# Designing a minibinder for a DUF123 domain-containing protein

The target is a DUF123 domain-containing protein from the TACK group.

Target sequence: MKNMDASAVSGLSAGGVYILMLFLSKEVELTIGKLGKQRFSRGYYMYTGSALGKGATSLKHRIARHLRKEKRLFWHIDYFLADENVSVEAVIVAQTSKRLECNVNSHIKNMSAAKVLVNGFGASDCAKNCGSHLLYFPEIEDADCLVRGLVEYLNSVGNVCVVVVD

Starting binder: QSYEEVPQAFKEIGREFLAREKAKGDHPTERSLDEFFEAKAATNPDGARAAEAFMEFLDDFVDAFDEEQRQ

Computed backbone of the complex, before any changes:
């Protein structure tokens, strides 16, 4: 049985880029900080983030915090993850010392029929004008093909790890 | 090991970050947090350890900051 708690990522020792693969079980309206009330369709989402620090600013601590249910709302993603209908299905990691969050997000946005539902989500200071680091995939019936394509790309970015949540 | 044991100097660095983000009017991004603490680590011997404390006890830092703002 696969484990999606803090212990699932305890082996990550370097920084990098990560993707949360999320599933929203029904349409919801959520207040996303200062972006205000936003409507989210049922289905699959990917959130791209990064953590290039050591120790507590490392990938493992960042991911472990995102997987924790009880926490203060700090980043935009926290407001989304706090909803009971949102589940983390997998965490896909590319360990690298390079600051590539925006490059990776842009690649994901271009590799499938991704849509941006909330402009500015997690991207208010993005130099590449990504629009959003939370992407919605309306046509996905089975995430496996999408994940395999992403892993293939991420192998060019760094050491890839996939943690699947059951 | 506990937020109460975090040195006051580290708490002040974390408070500085939160105050800067509040002044900007937007929610912090993963980049804004990383850039702030990278800059601190480059110029302040306490910076890297303060970053560790901030992330370890992020919720406590935010709670303390919010409580301060209510007064």
């Amino acid at each position: 049985m696969k484990n999606m708690d803090a212990s699932a990522v305890s082996g990550l020792s370097a920084g990098g880029v990560y993707i949360l693969m999320l599933f929203l079980s029904k349409e919801v309206e959520l207040t996303i900080g200062k972006l205000g009330k936003q409507r989210f369709s049922r289905g699959y989402y990917m959130y791209t983030g990064s953590a290039l620090g050591k120790g507590a600013t490392s990938l493992k601590h960042r991911i472990a915090r995102h997987l924790r249910k009880e926490k203060r709302l700090f980043w935009h993603i926290d407001y989304f993850l706090a909803d009971e209908n949102v589940s983390v299905e997998a965490v896909i990691v590319a360990q690298t010392s390079k600051r590539l969050e925006c490059n990776v997000n842009s690649h994901i946005k271009n590799m499938s029929a991704a849509k941006v539902l909330v402009n500015g989500f997690g991207a208010s200071d993005c130099a590449k004008n990504c629009g959003s680091h939370l992407l919605y995939f309306p046509e996905i019936e089975d995430a496996d093909c999408l994940v395999r394509g992403l892993v293939e790309y991420l192998n060019s970015v760094g050491n890839v790890c996939v943690v699947v949540v059951d | 090991q506990s937020y109460e044991e975090v040195p006051q100097a580290f708490k002040e660095i974390g408070r500085e970050f939160l105050a800067r983000e509040k002044a900007k009017g937007d929610h912090p991004t993963e980049r804004s947090l990383d850039e702030f603490f990278e800059a601190k680590a480059a110029t302040n011997p306490d910076g890297a350890r303060a970053a560790e404390a901030f992330m370890e006890f992020l919720d406590d830092f935010v709670d303390a900051f919010d409580e301060e703002q209510r007064q």

Every structure and outcome here comes from computation, so the verdicts reflect predictions and not measured affinities.

## Helices 2 and 3 of the binder

Q: How does Leu58Glu, in binder helix 3, compare with the starting design?

A: It ranks worse, so the starting design remains the reference. Leu58 rests against target Arg65 and Phe74, whereas the glutamate variant cannot be placed reliably on the target. A charge probably suits this partly aromatic surface poorly, though the uncertain structure leaves the cause open.

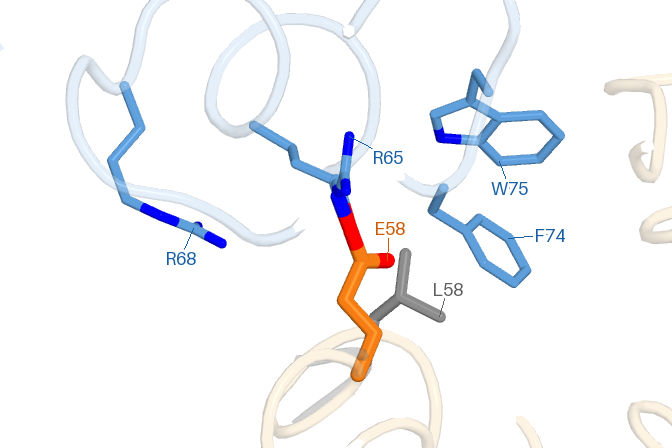
Leu58Glu near target Arg65, Arg68, Phe74 and Trp75, with the old side chain gray, the new one orange and target residues blue. Throughout, dashed lines are the polar contacts of just the one model drawn; the text follows the consensus of the predictions, so the two can differ.

Q: What does Glu52Asp do, earlier in the same helix?

A: It is predicted to strengthen binding greatly and becomes the reference. Glu52 only leans on target Ala56, while Asp52 hydrogen-bonds to that residue's backbone. The shorter side chain seems to hold its carboxylate at a better distance from this target loop. Binder Arg31 also gains a salt bridge to target Glu101, which may contribute.

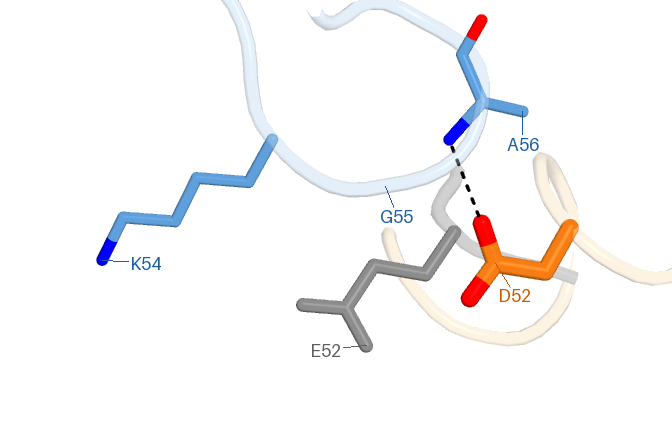
Glu52Asp beside target Lys54, Gly55 and Ala56.

Q: How does Glu38Gln fare in helix 2?

A: The calculation strongly disfavors it, and Glu38 stays. The glutamate forms a salt bridge with target Arg99 and hydrogen-bonds to the backbone of target Gly53. Glutamine loses the Gly53 contact and keeps just a hydrogen bond to Arg99. Since the two side chains are similar in size, the missing charge is the likely cause.

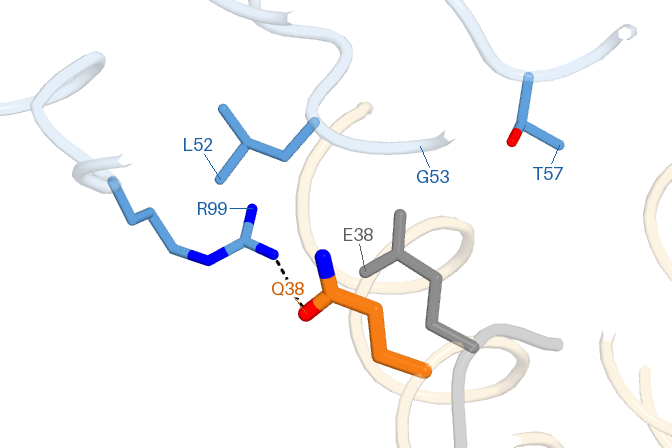
Glu38Gln with target Leu52, Gly53, Thr57 and Arg99.

Q: What follows from Phe54Val in helix 3?

A: This variant ranks far worse and is dropped. Binder Phe54 lies against target Phe74, but valine makes no lasting contact with the target. The small, branched side chain probably cannot reach the ring, and it may also support the binder's helices less well.

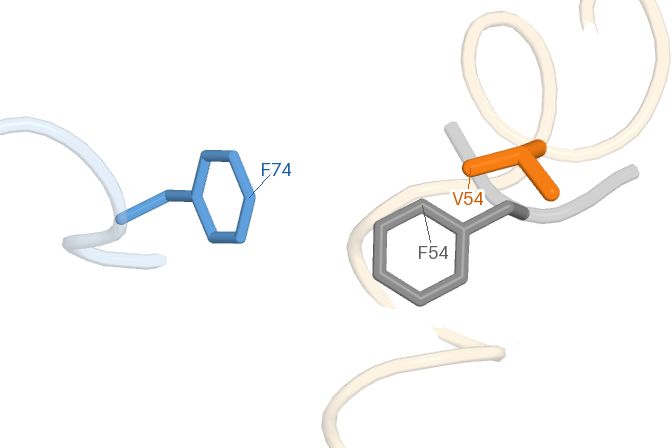
Phe54Val opposite target Phe74.

Q: What is the effect of Glu30Met, at the start of helix 2?

A: It is predicted to weaken binding, so Glu30 is kept. The glutamate hydrogen-bonds to target Tyr18, Tyr47 and His66 and forms a salt bridge with Arg62. Methionine still touches Tyr47, Arg62 and Trp75 but makes none of those polar bonds. Filling this pocket is apparently not enough when its polar groups need a partner.

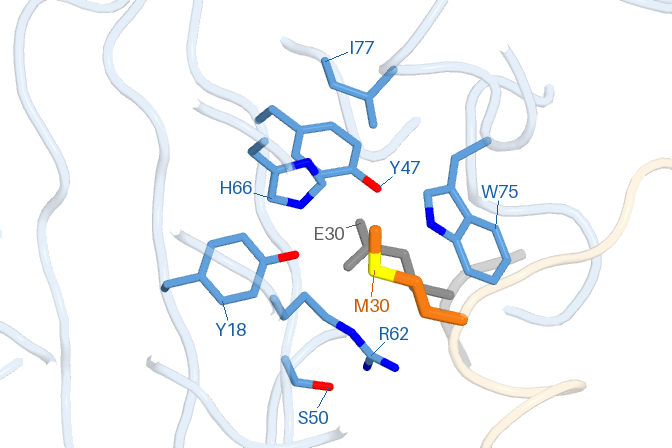
Glu30Met among target Tyr18, Tyr47, Arg62, His66 and Trp75.

Q: How does the neighboring replacement, Arg31Lys, compare?

A: It is far inferior by the score, and Arg31 remains. The arginine contacts target Arg99 and Asp125 and forms a salt bridge with Glu101, while lysine merely grazes Asp125. Both are positive, so arginine's reach and flat guanidinium group probably matter. That group can lie against another arginine despite their like charges.

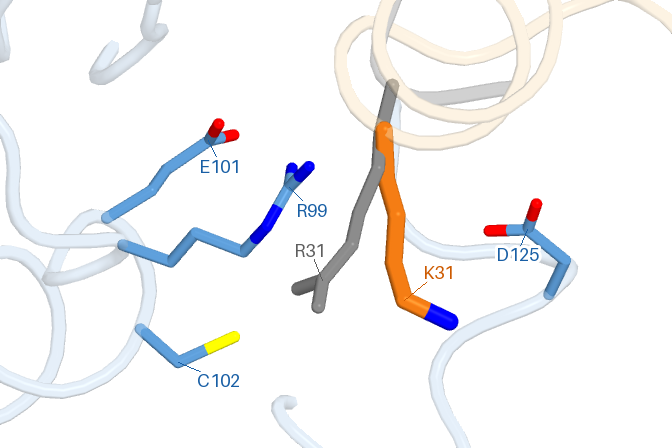
Arg31Lys near target Arg99, Glu101, Cys102 and Asp125.

## The binder loop and the helices that follow it

Q: What happens with Asp26Asn, in the loop leading into helix 2?

A: The variant ranks about level with the reference and is not adopted. Aspartate and asparagine both sit against target Ser124. That contact involves no salt bridge, which may be why removing the charge matters little.

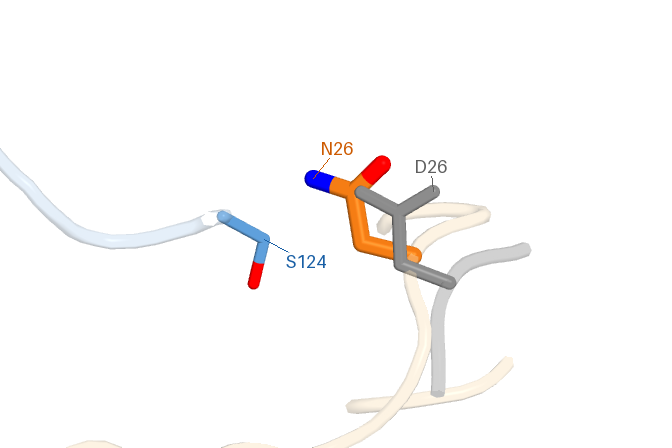
Asp26Asn next to target Ser124.

Q: Back in helix 2, what does Glu38Tyr do?

A: Predicted binding weakens sharply, and the reference stands. Tyrosine only brushes target Arg99, giving up both the salt bridge and the hydrogen bond to Gly53. Binder Arg31 also loses contact with Arg99. Together with the glutamine result, this suggests that position 38 needs a negative charge, for which aromatic bulk is no substitute.

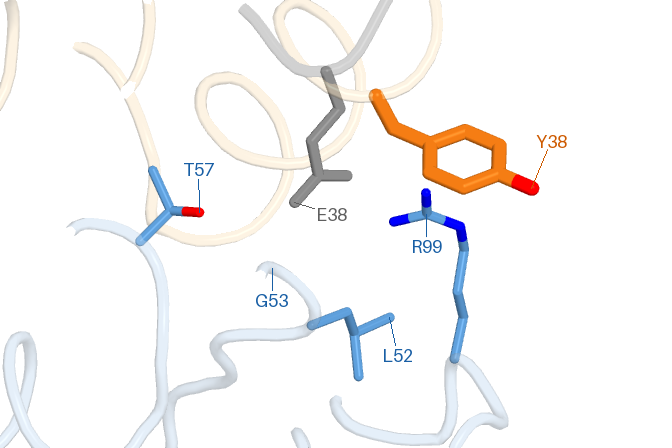
Glu38Tyr with target Leu52, Gly53, Thr57 and Arg99.

Q: How does Asp59Ala fare in helix 3?

A: The calculation shows no clear preference, so Asp59 is retained. Its salt bridge with target Arg72 disappears, but alanine still touches that residue and hydrogen-bonds to it through the binder backbone. These contacts may compensate, and the nearby binder acids Asp63 and Asp66 may make the charge redundant.

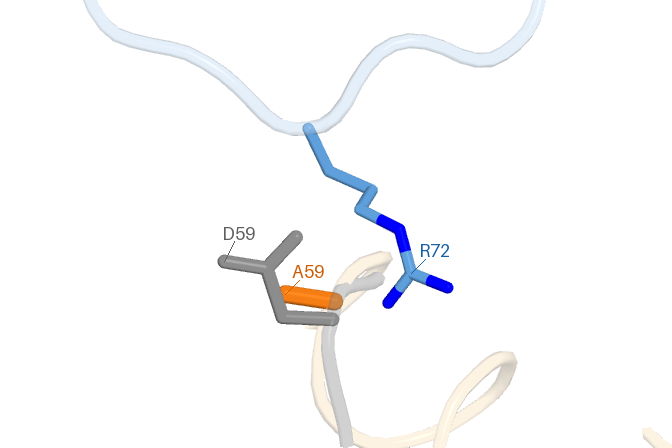
Asp59Ala beside target Arg72.

## The loop before helix 2

Q: What is the result of His27Glu in the binder loop?

A: It is roughly tied by the score and is not carried forward. His27 hydrogen-bonds to the backbone of target Phe74 and lies against Trp75 and His76. Glutamate instead contacts Gly33, Lys34 and His76, with hydrogen bonds to the Lys34 backbone and to His76. The exchange of partners appears to be about even.

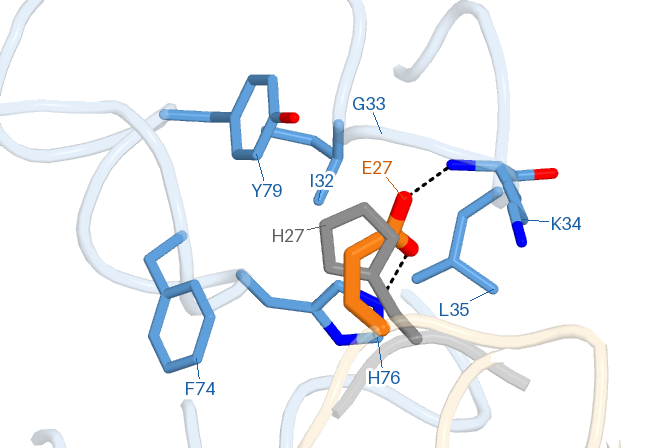
His27Glu among target Gly33, Lys34, Phe74 and His76.

Q: One position earlier, what does Asp26Gln change?

A: Predicted binding is essentially unchanged, and Asp26 stays. Glutamine touches target Ser124 just as aspartate does. With asparagine also tolerated, this position seems indifferent to charge and to a little extra length.

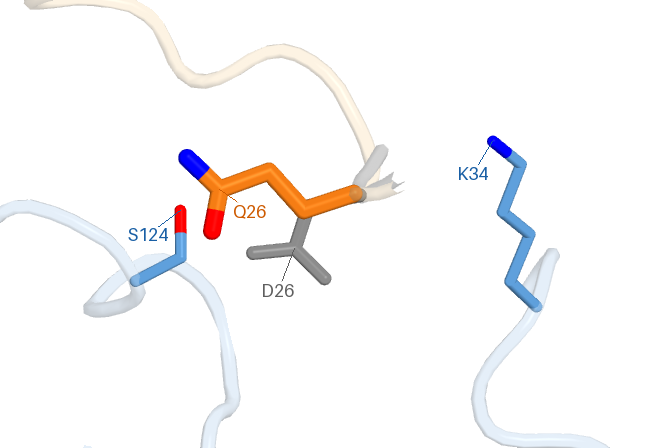
Asp26Gln near target Lys34 and Ser124.

Q: How does His27Asp compare with the reference?

A: It ranks better and becomes the new reference. Aspartate trades histidine's bond to the target Phe74 backbone for hydrogen bonds to the Lys34 backbone and His76, and it also touches Gly33. Glutamate has the same partners, so these alone do not explain the gain. The shorter acid may draw the loop closer, since binder Gly25 now hydrogen-bonds to target Lys34 and binder Pro28 meets target Trp75.

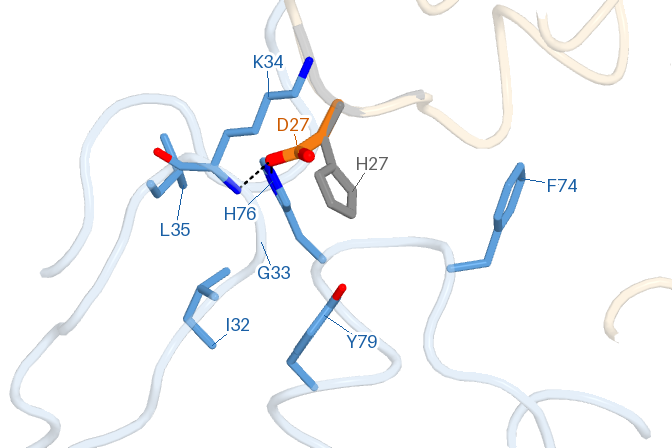
His27Asp among target Gly33, Lys34, Phe74 and His76.

Q: What about Asp27Tyr at that same position?

A: The calculation disfavors it, leaving Asp27 in place. Tyrosine hydrogen-bonds to the backbone of target Lys34 and Leu35, but it only rests against His76, without bonding to it. The contacts just gained by binder Gly25 and Pro28 vanish too, suggesting that the large ring pushes the loop out of position.

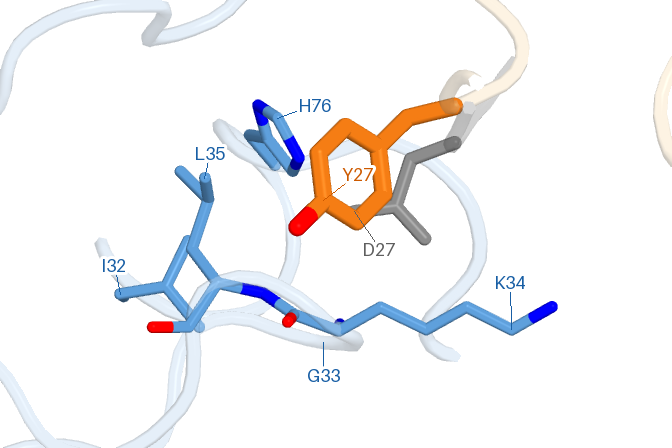
Asp27Tyr beside target Gly33, Lys34, Leu35 and His76.

## Contacts along the helices and the loop

Q: What does Met55Asn do in helix 3?

A: It is superior by the score and takes over as the reference. Methionine lies against target Ala56, Arg65 and Trp75, whereas asparagine hydrogen-bonds to Ser58 and Arg62. The binder also shifts, with its Glu30 and Asp34 gaining hydrogen bonds to target Ser50 while its Phe17 leaves target Phe74. A small amide probably complements this polar stretch better, and the new placement may share the credit.

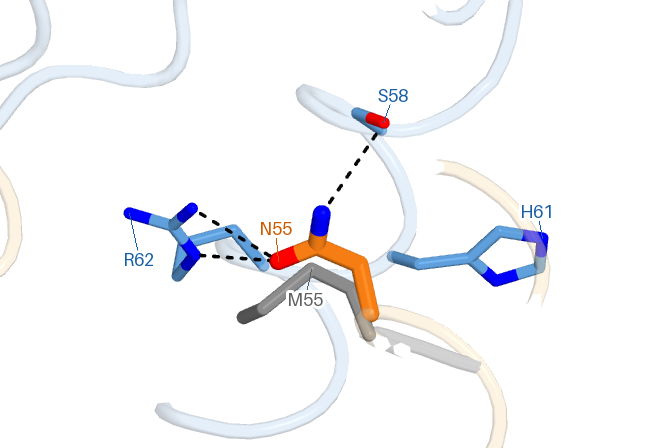
Met55Asn near target Ser58, His61 and Arg62, with the old binder overlaid on the new pose.

Q: How does Ala41Thr fare, late in helix 2?

A: It ranks much the same and is not kept. Alanine and threonine both touch target Lys54. The added hydroxyl finds no hydrogen-bond partner on the target, so the larger side chain seems to offer little.

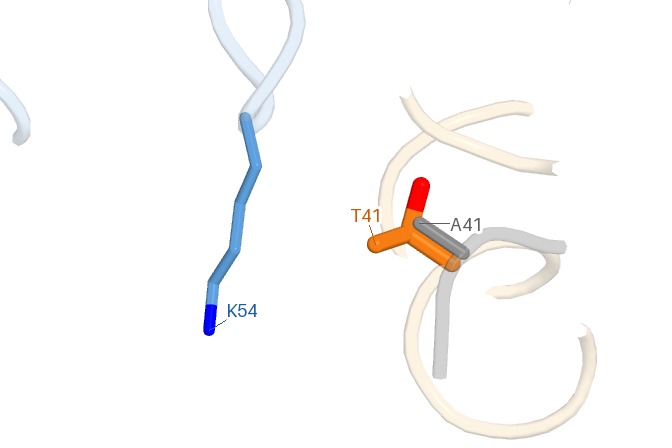
Ala41Thr against target Lys54.

Q: What comes of Gly25Gln in the loop?

A: Predicted binding hardly moves, and Gly25 remains. The glycine backbone hydrogen-bonds to target Lys34, with which glutamine makes only glancing contact. The backbone of binder Lys24 takes up a bond to Lys34 instead, plausibly offsetting the loss.

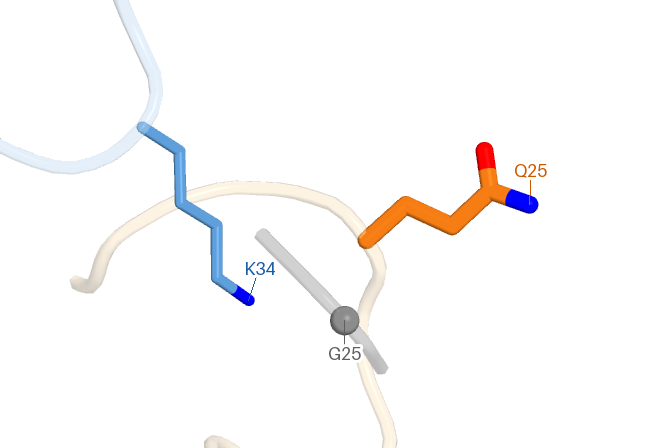
Gly25Gln next to target Lys34.

## What this target wants from a binder

The best design carries Glu52Asp, His27Asp and Met55Asn. It ranks far better than the start, and its interface is predicted with confidence.

Final binder: QSYEEVPQAFKEIGREFLAREKAKGDDPTERSLDEFFEAKAATNPDGARAADAFNEFLDDFVDAFDEEQRQ

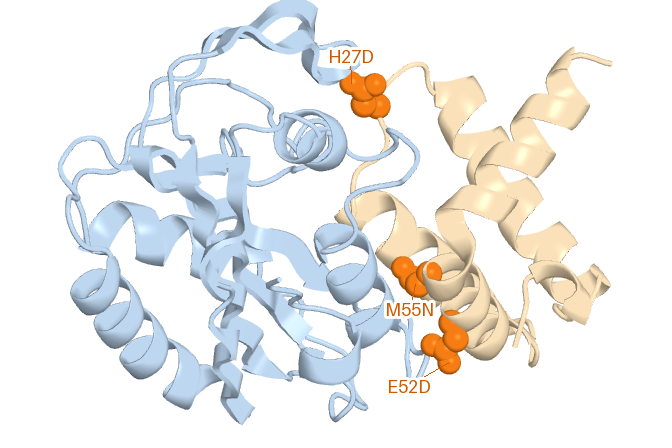
The final complex, with the target pale blue, the binder pale orange and the side chains that differ from the start shown as orange spheres.

The predictions favor short polar side chains at three binder positions. Asp52 hydrogen-bonds along target Ala56, Thr57 and Ser58 in the final model, Asn55 engages target Ser58 and Arg62, and Asp27 bonds to target His76 and the Lys34 backbone. Longer residues do less well at each.

In helix 2, they favor acids facing the target's arginines: Glu30 for Arg62 and the neighboring Tyr18 and Tyr47, and Glu38 for Arg99. Binder Asp34 also pairs with Arg62, although it is never varied.

Nonpolar contact is favored around target Phe74 and Trp75, where binder Leu58 sits alongside Leu18, Pro28, Leu33 and Val62. Phenylalanine at 54 and arginine at 31 are also strongly preferred to the alternatives tried. In the final model, however, Phe54 no longer touches the target and Arg31 is merely close to target Arg99, so their roles there are less certain.

Binder positions 25, 26, 41 and 59 tolerate the replacements tried, with little predicted effect. The calculations argue against removing the charge at 30 or 38, putting an acid at 58, shrinking 54 to valine, using lysine at 31 or placing tyrosine at 27.